Editing a minibinder against a choline-binding protein

The target is a choline-binding protein from Lactobacillaceae.

Target sequence: MLKGILSKIMISGTLLVGLMSATAFASTWTISQENVSDSGRWSTLGSSNTKTTNDNDASFNGDALPNWKGYNVKLINSKLEARSSKTGLYLDKTSYAGNNSGLVGYGYYADVRSAPSEPNFSNVKLHFSADHK

Starting binder sequence: MLSDREFDAFLRRIAQLLASLAGQTPEALARAFQQLISVAMERASSQRRQRRAWRVLQRQFMRLFRRAKRRHPGGDQPAGSSSQ

Modelled complex:
């Protein structure tokens, strides 16, 4: 059972990454679903968004934010290195993180963190861009 | 419904599956971690078990991820910082 689940997960994940890489690299939104730890700690990486402009900010919009104490977010690369300042993540409202140091043509991720006082783990859904939207 | 022993055994099996991906890229490892932690969170019946799952899987992930980053140098670097 677990090996079958892992195989399906890896095949599905590889295909998704490949499809996103093969599409046009116009400035777009990427839907990302991420597991977020408690107490202001690390999230999973989620889905990547390719930067297509030299915009100095990145754009984030929350689609499902279960925990009411709030979240913040910043842009990171695949090595977990910060590529923007942080900003708040809000339900159905676009927020912008400045100091975008991402490079055009590379894929970036949203690093979502819960509030420092948050006792619960959550799964969040957002859409974001490594460009200004 | 899982006992603590059964839950720990489940986590060890998940960590072993993650370890079987040792030759993968950093991106593939991160995606696998995302998917496996989701499976583990479905089985975690308490905040204590959720924290345990994160600790076990994140430790294994970071070990593999650091090695993968060494095998796959390059990537995005700000202008003027490539000499690191």

Every structure and outcome here comes from computed predictions, not from measurement.

1. Problem: In the starting binder, Gln50 rests against target Phe121, while Asp76 forms a salt bridge with target Arg83 and hydrogen bonds with target Asn77 and Tyr108. What do Gln50Ile and Asp76Tyr do together? Solution: The variant ranks far lower than the start, with no reliable binding arrangement. Tyrosine cannot supply the charge that pairs with Arg83, a plausible cause, though Ile50 may also contribute.

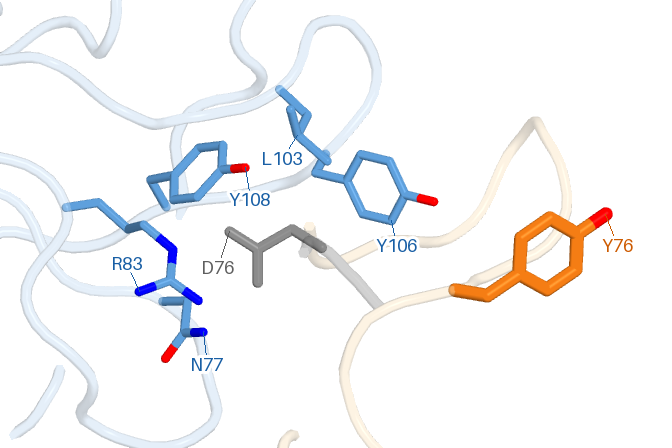
Asp76Tyr, with the old side chain gray, the new one orange, and target Asn77, Arg83, Tyr106 and Tyr108 blue. Here and below, any dashes link polar atoms that lie close in one sampled model; only those that persist from model to model count as bonds in the text.

2. Problem: Binder Gln34 hydrogen-bonds to the backbone of target Gln33 and Gly46, and binder Asp76 pairs with target Arg83. How does Gln34Arg with Asp76Gly fare? Solution: It is predicted to bind much worse, and its placement on the target is uncertain. Glycine removes the carboxylate and arginine may be too long for the glutamine's site, so either edit could be responsible.

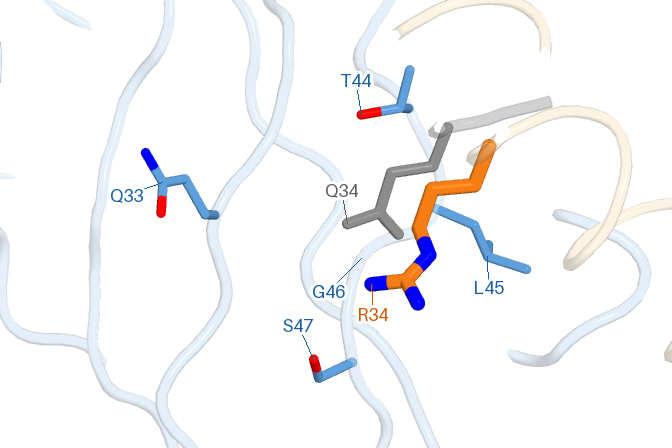
Gln34Arg beside target Gln33, Thr44 and Gly46.

3. Problem: Binder Ala30 sits against target Leu45, and Gly75, in the binder's tail loop, grazes target Tyr106. What follows from Ala30Glu and Gly75Ala? Solution: The pair is expected to reduce affinity sharply, and no dependable complex emerges. A charge may sit poorly against leucine, or the tail may need the flexibility of glycine.

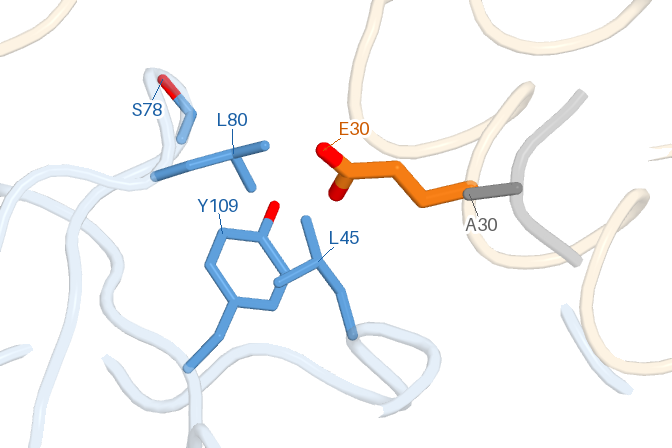
Ala30Glu near target Leu45, Ser78 and Leu80.

4. Problem: Glu27, in the binder's second helix, hydrogen-bonds to target Tyr109, and Gln47, in its third, brushes target Pro119 and Asn120. What happens with Glu27Pro and Gln47Arg? Solution: By the model, this variant is far less likely to bind, and its contacts cannot be assigned. Proline cannot make the glutamate's hydrogen bond and restricts the backbone, but its effect is not separated from the arginine's.

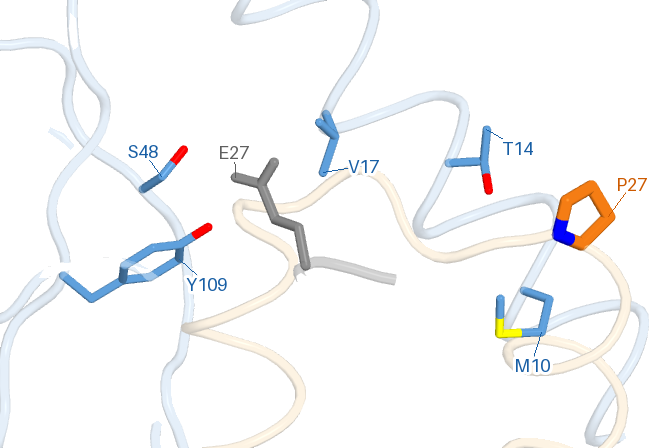
Glu27Pro with target Thr14, Ser48 and Tyr109.

5. Problem: Leu17, in the binder's first helix, leans on target Leu6. What does Leu17Glu do alone? Solution: Predicted binding is essentially unchanged, and the starting design stays the best design so far. Glu17 makes no lasting contact with the target, which suggests that the hydrophobic contact it replaces contributes little.

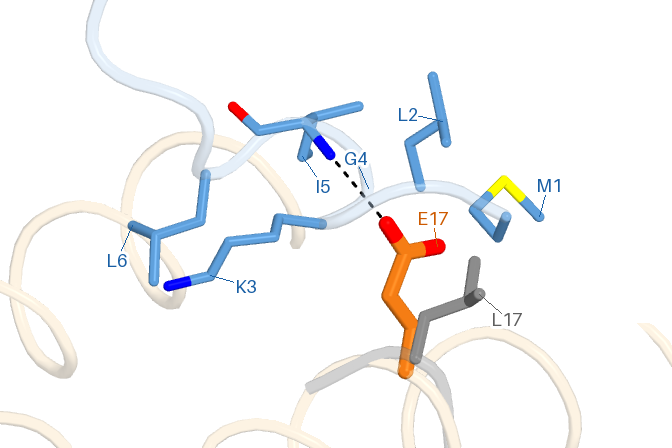
Leu17Glu alongside target Leu2, Lys3 and Leu6.

6. Problem: Binder Phe10 touches target Leu2, while binder Ala32 has no regular partner on the target. What comes of Phe10Tyr and Ala32Asn? Solution: The variant ranks lower. Neither new residue holds a contact, the binder shifts, and its Arg51 loses a salt bridge with target Asp38, although its tail gains contacts with target Gly107 and Thr50. The added hydroxyl may suit leucine poorly, or asparagine may weaken the second helix.

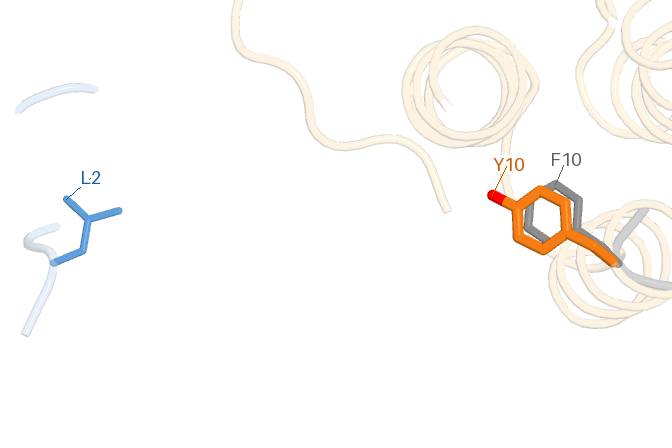
Phe10Tyr and target Leu2.

7. Problem: Binder Arg31 only skims target Gly46, and binder Gln77 lightly touches target Leu103. How do Arg31Lys and Gln77Ile change things? Solution: They are predicted to boost binding, and both are carried forward in the best design so far. Lys31 remains peripheral, but the binder shifts, its Ile77 and Gly75 form backbone hydrogen bonds with target Gly107 and Ser78 respectively, and its Ala79 meets target Thr50. Isoleucine favors an extended backbone and may help the tail lie along the target strand. That is uncertain, since neither edit is isolated and the Gly107 bond also appears with glutamine in variant 6.

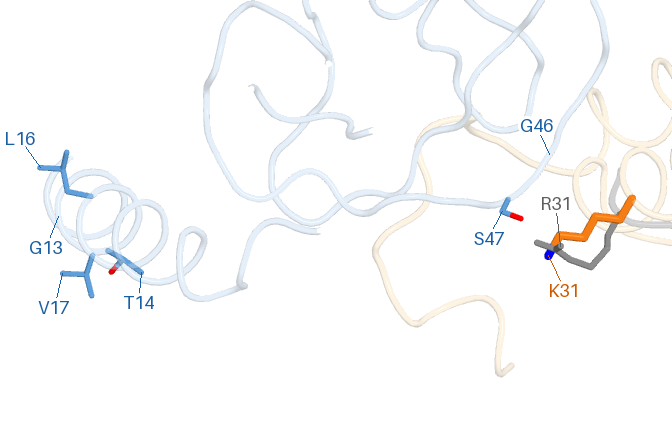
Arg31Lys near target Thr14, Val17 and Gly46.

8. Problem: Binder Ala30 still meets target Leu45, and binder Asp76 bonds to target Arg83, Asn77 and Tyr108 while lying near the like charge of target Glu81. What do Ala30Tyr and Asp76Ile bring? Solution: Predicted binding is much worse than for the best design so far, with no trustworthy placement. Any relief from charge repulsion is probably outweighed by the lost polar bonds, by crowding from the tyrosine, or by both.

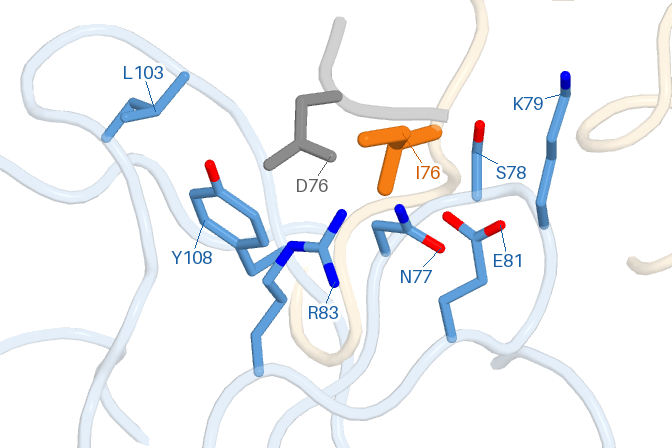
Asp76Ile among target Asn77, Glu81, Arg83 and Tyr108.

9. Problem: Binder Met41 lies on target Phe121, and binder Ala79 touches target Thr50 while pairing its backbone with target Gly105. What is the effect of Met41Asp and Ala79His? Solution: A large drop in affinity is expected, and the model settles on no clear complex. Aspartate is a poor partner for an aromatic face, and histidine may be too bulky beside Thr50.

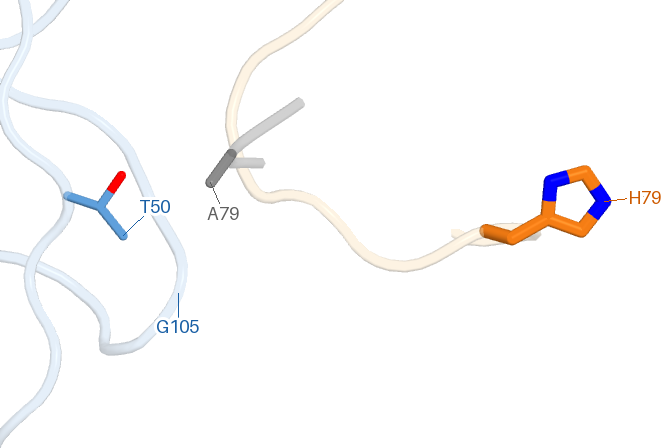
Ala79His beside target Thr50 and Gly105.

10. Problem: Binder Gln34 now hydrogen-bonds to target Asn35 and Thr44, and binder Trp54 covers target Asn35, Ser37 and Phe121. Where do Gln34Leu and Trp54Tyr leave the design? Solution: It ranks far lower, without a convincing bound structure. Leucine has no side-chain hydrogen bonds to offer and tyrosine covers less surface than tryptophan, so both may loosen the fit around Asn35.

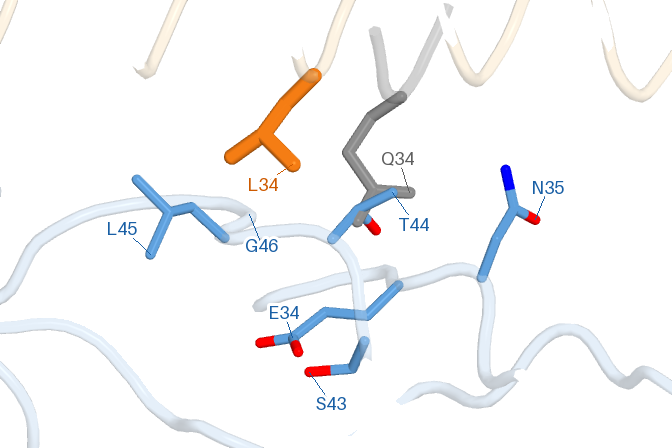
Gln34Leu with target Asn35, Thr44 and Gly46.

11. Problem: Binder Ile77 bonds to target Gly107 through its backbone. What does Ile77Glu do alone? Solution: It is predicted to diminish binding greatly. Glu77 takes up target Arg83, Asn77 and Tyr108, the partners of binder Asp76, while binder Gly75 now pairs with target Gly107. The binder shifts and loses contacts with target Tyr109 and Leu45. A second acid apparently competes for the same site and pulls the tail out of register.

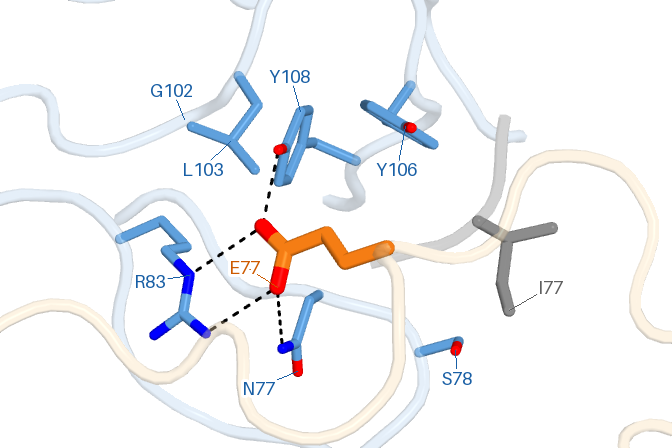
Ile77Glu among target Asn77, Arg83, Tyr106 and Tyr108.

12. Problem: Phe33, in the binder's second helix, presses against target Thr44. How does Phe33Arg fare? Solution: This single edit makes binding far less likely, by the model, and leaves no reliable arrangement to inspect. A flexible, charged side chain probably cannot replace the ring's nonpolar packing, whether against the target or within the binder.

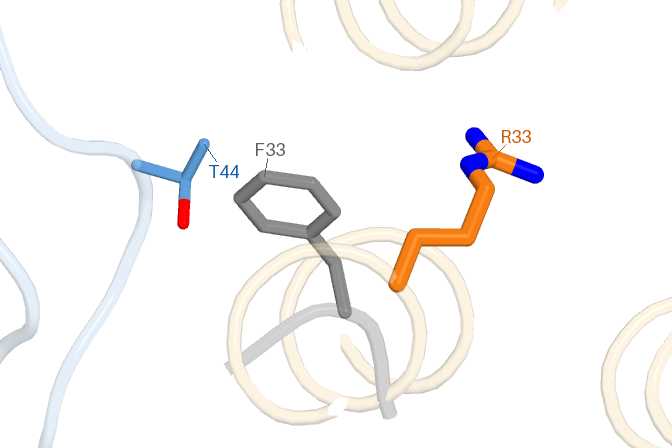
Phe33Arg next to target Thr44.

13. Problem: Binder Lys31 grazes target Gly46, and Gln58, in the binder's third helix, has no consistent target contact. What results from Lys31Arg and Gln58Tyr? Solution: The pair is expected to enhance affinity, and it enters the best design so far, restoring the original Arg31. Tyr58 lies against target Arg41, whereas Arg31 holds no contact. Aromatic rings pair well with arginine, so the tyrosine is a plausible contributor, though it is not tested alone.

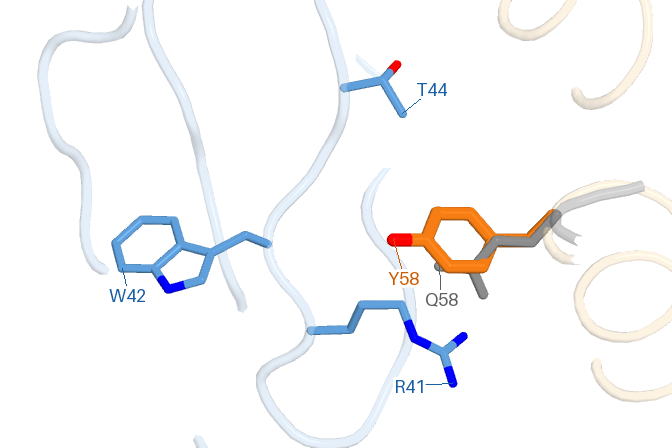
Gln58Tyr with target Arg41, Trp42 and Thr44.

14. Problem: Binder Gln34 hydrogen-bonds to target Asn35 and Thr44, and binder Tyr58 rests on target Arg41. What do Gln34Tyr and Tyr58Gln do? Solution: The variant is predicted to bind far worse. Tyr34 lies against target Trp42 and Thr44, Gln58 finds no partner, and the binder shifts, losing contacts at its Ala30, Phe33 and Ile37. The bulky ring may displace the second helix, with the loss of the Arg41 contact possibly adding to the cost.

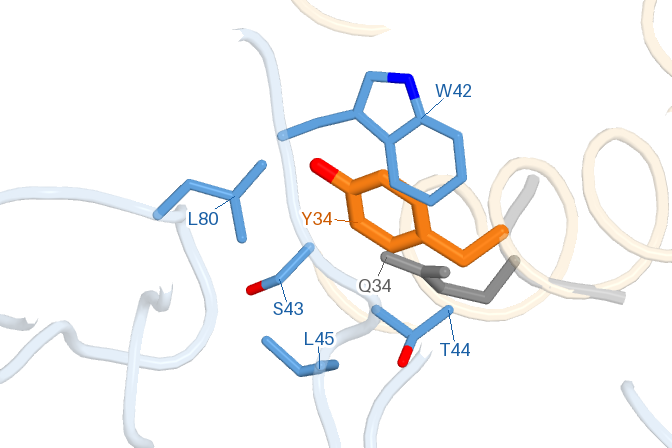
Gln34Tyr near target Trp42, Thr44 and Leu45.

15. Problem: Binder Gln34 bonds to target Asn35 and Thr44, while binder Trp54 spans target Asn35, Val36, Ser37 and Phe121. What about Gln34Arg with Trp54Tyr? Solution: This combination ranks far lower. Arg34 merely rests on target Gly46, Tyr54 keeps only Ser37 and Phe121, and binder Tyr58 leaves target Arg41. Both edited positions lose Asn35, which suggests that this target residue matters.

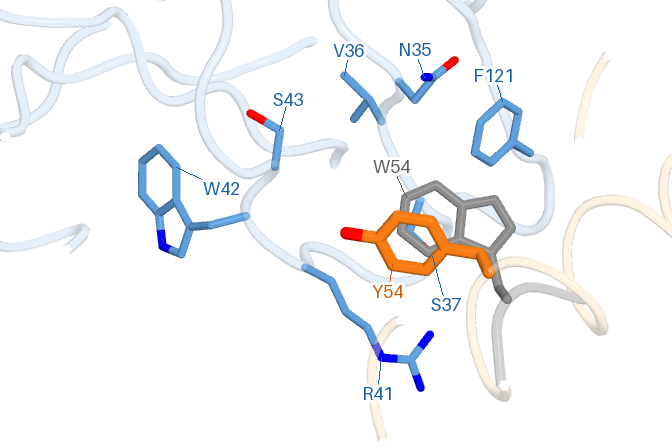
Trp54Tyr beside target Asn35, Val36, Ser37 and Phe121.

16. Problem: Binder Phe33 contacts target Thr44, and binder Asp76 pairs with target Arg83. What follows from Phe33Glu and Asp76His? Solution: They are expected to reduce affinity severely, and the binder has no well-defined position. Putting a charge in place of the ring and removing the acid beside Arg83 could each account for this.

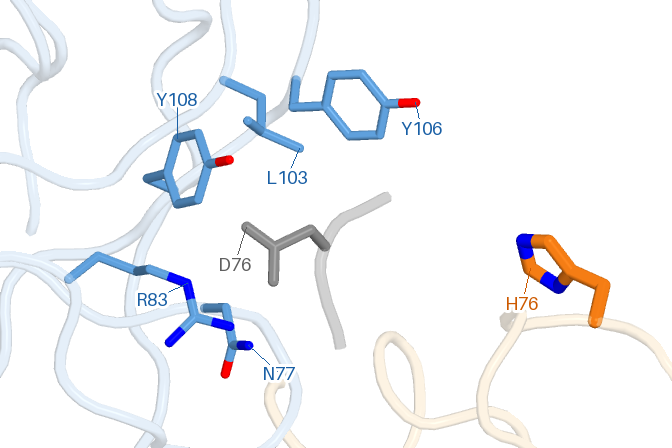
Asp76His among target Asn77, Arg83, Tyr106 and Tyr108.

17. Problem: Gly74, in the binder's tail, makes only glancing contact with target Ser78 and Lys79. What does Gly74Asp do alone? Solution: The variant is predicted to bind better and becomes the best design so far. Asp74 itself still hardly touches the target. Binder Pro73 gains a backbone hydrogen bond to target Lys79 as binder Lys69 loses one, and binder Asp76 loses both its bond to target Asn77 and its closeness to target Glu81. These contacts do not clearly explain the gain, though a less flexible loop or attraction to Lys79 might.

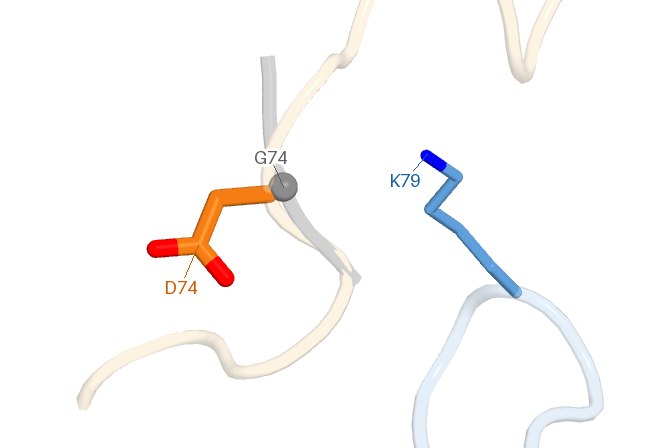
Gly74Asp near target Lys79.

18. Problem: Binder Gln35 has no persistent target contact, and binder Ile77 pairs its backbone with target Gly107. How do Gln35Glu and Ile77Glu fare? Solution: They are predicted to diminish binding. Glu35 finds no partner, while Glu77 again claims target Arg83. The binder shifts, its Asp76 loses the salt bridge and its Gly75 loses its bonds to target Ser78, consistent with the competition inferred in variant 11.

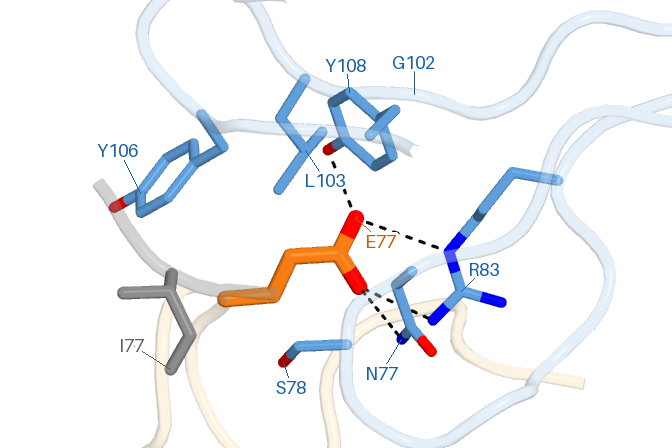
Ile77Glu with target Asn77, Ser78, Arg83 and Tyr108.

The best design overall is variant 17, which differs from the start by Gln58Tyr, Gly74Asp and Gln77Ile. It ranks far higher than the start, and its interface is predicted with confidence.

Final binder sequence: MLSDREFDAFLRRIAQLLASLAGQTPEALARAFQQLISVAMERASSQRRQRRAWRVLYRQFMRLFRRAKRRHPDGDIPAGSSSQ

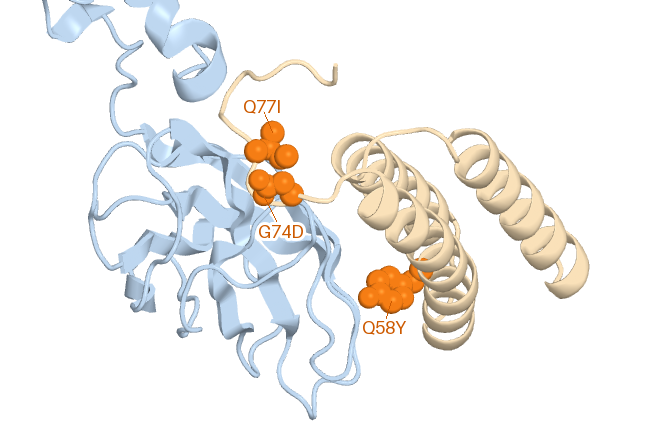
The whole final complex, with the target pale blue, the binder pale orange, and the side chains changed by Gln58Tyr, Gly74Asp and Gln77Ile as orange spheres.

On the binder's helices, the predictions favor a small Ala30 against target Leu45, an aromatic Phe33 against target Thr44, and a Gln34 amide that hydrogen-bonds to target Asn35 and Thr44. They also favor broad nonpolar surfaces from binder Met41 and Trp54 around target Phe121, and a ring at binder position 58 beside target Arg41. Of these positions, only 33 is tested alone, so the other preferences rest on paired edits.

In the binder's tail, the predictions favor Asp74 near target Lys79, Asp76 as the sole acid facing target Arg83, and Ile77 and a small Ala79 with their backbones paired to target Gly107 and Gly105. They disfavor a competing acid at binder position 77 and a charge at 33. With less certainty, they also argue against replacing binder Gln34 or Asp76, shrinking Trp54, placing an acid at 41, or enlarging 30 or 79.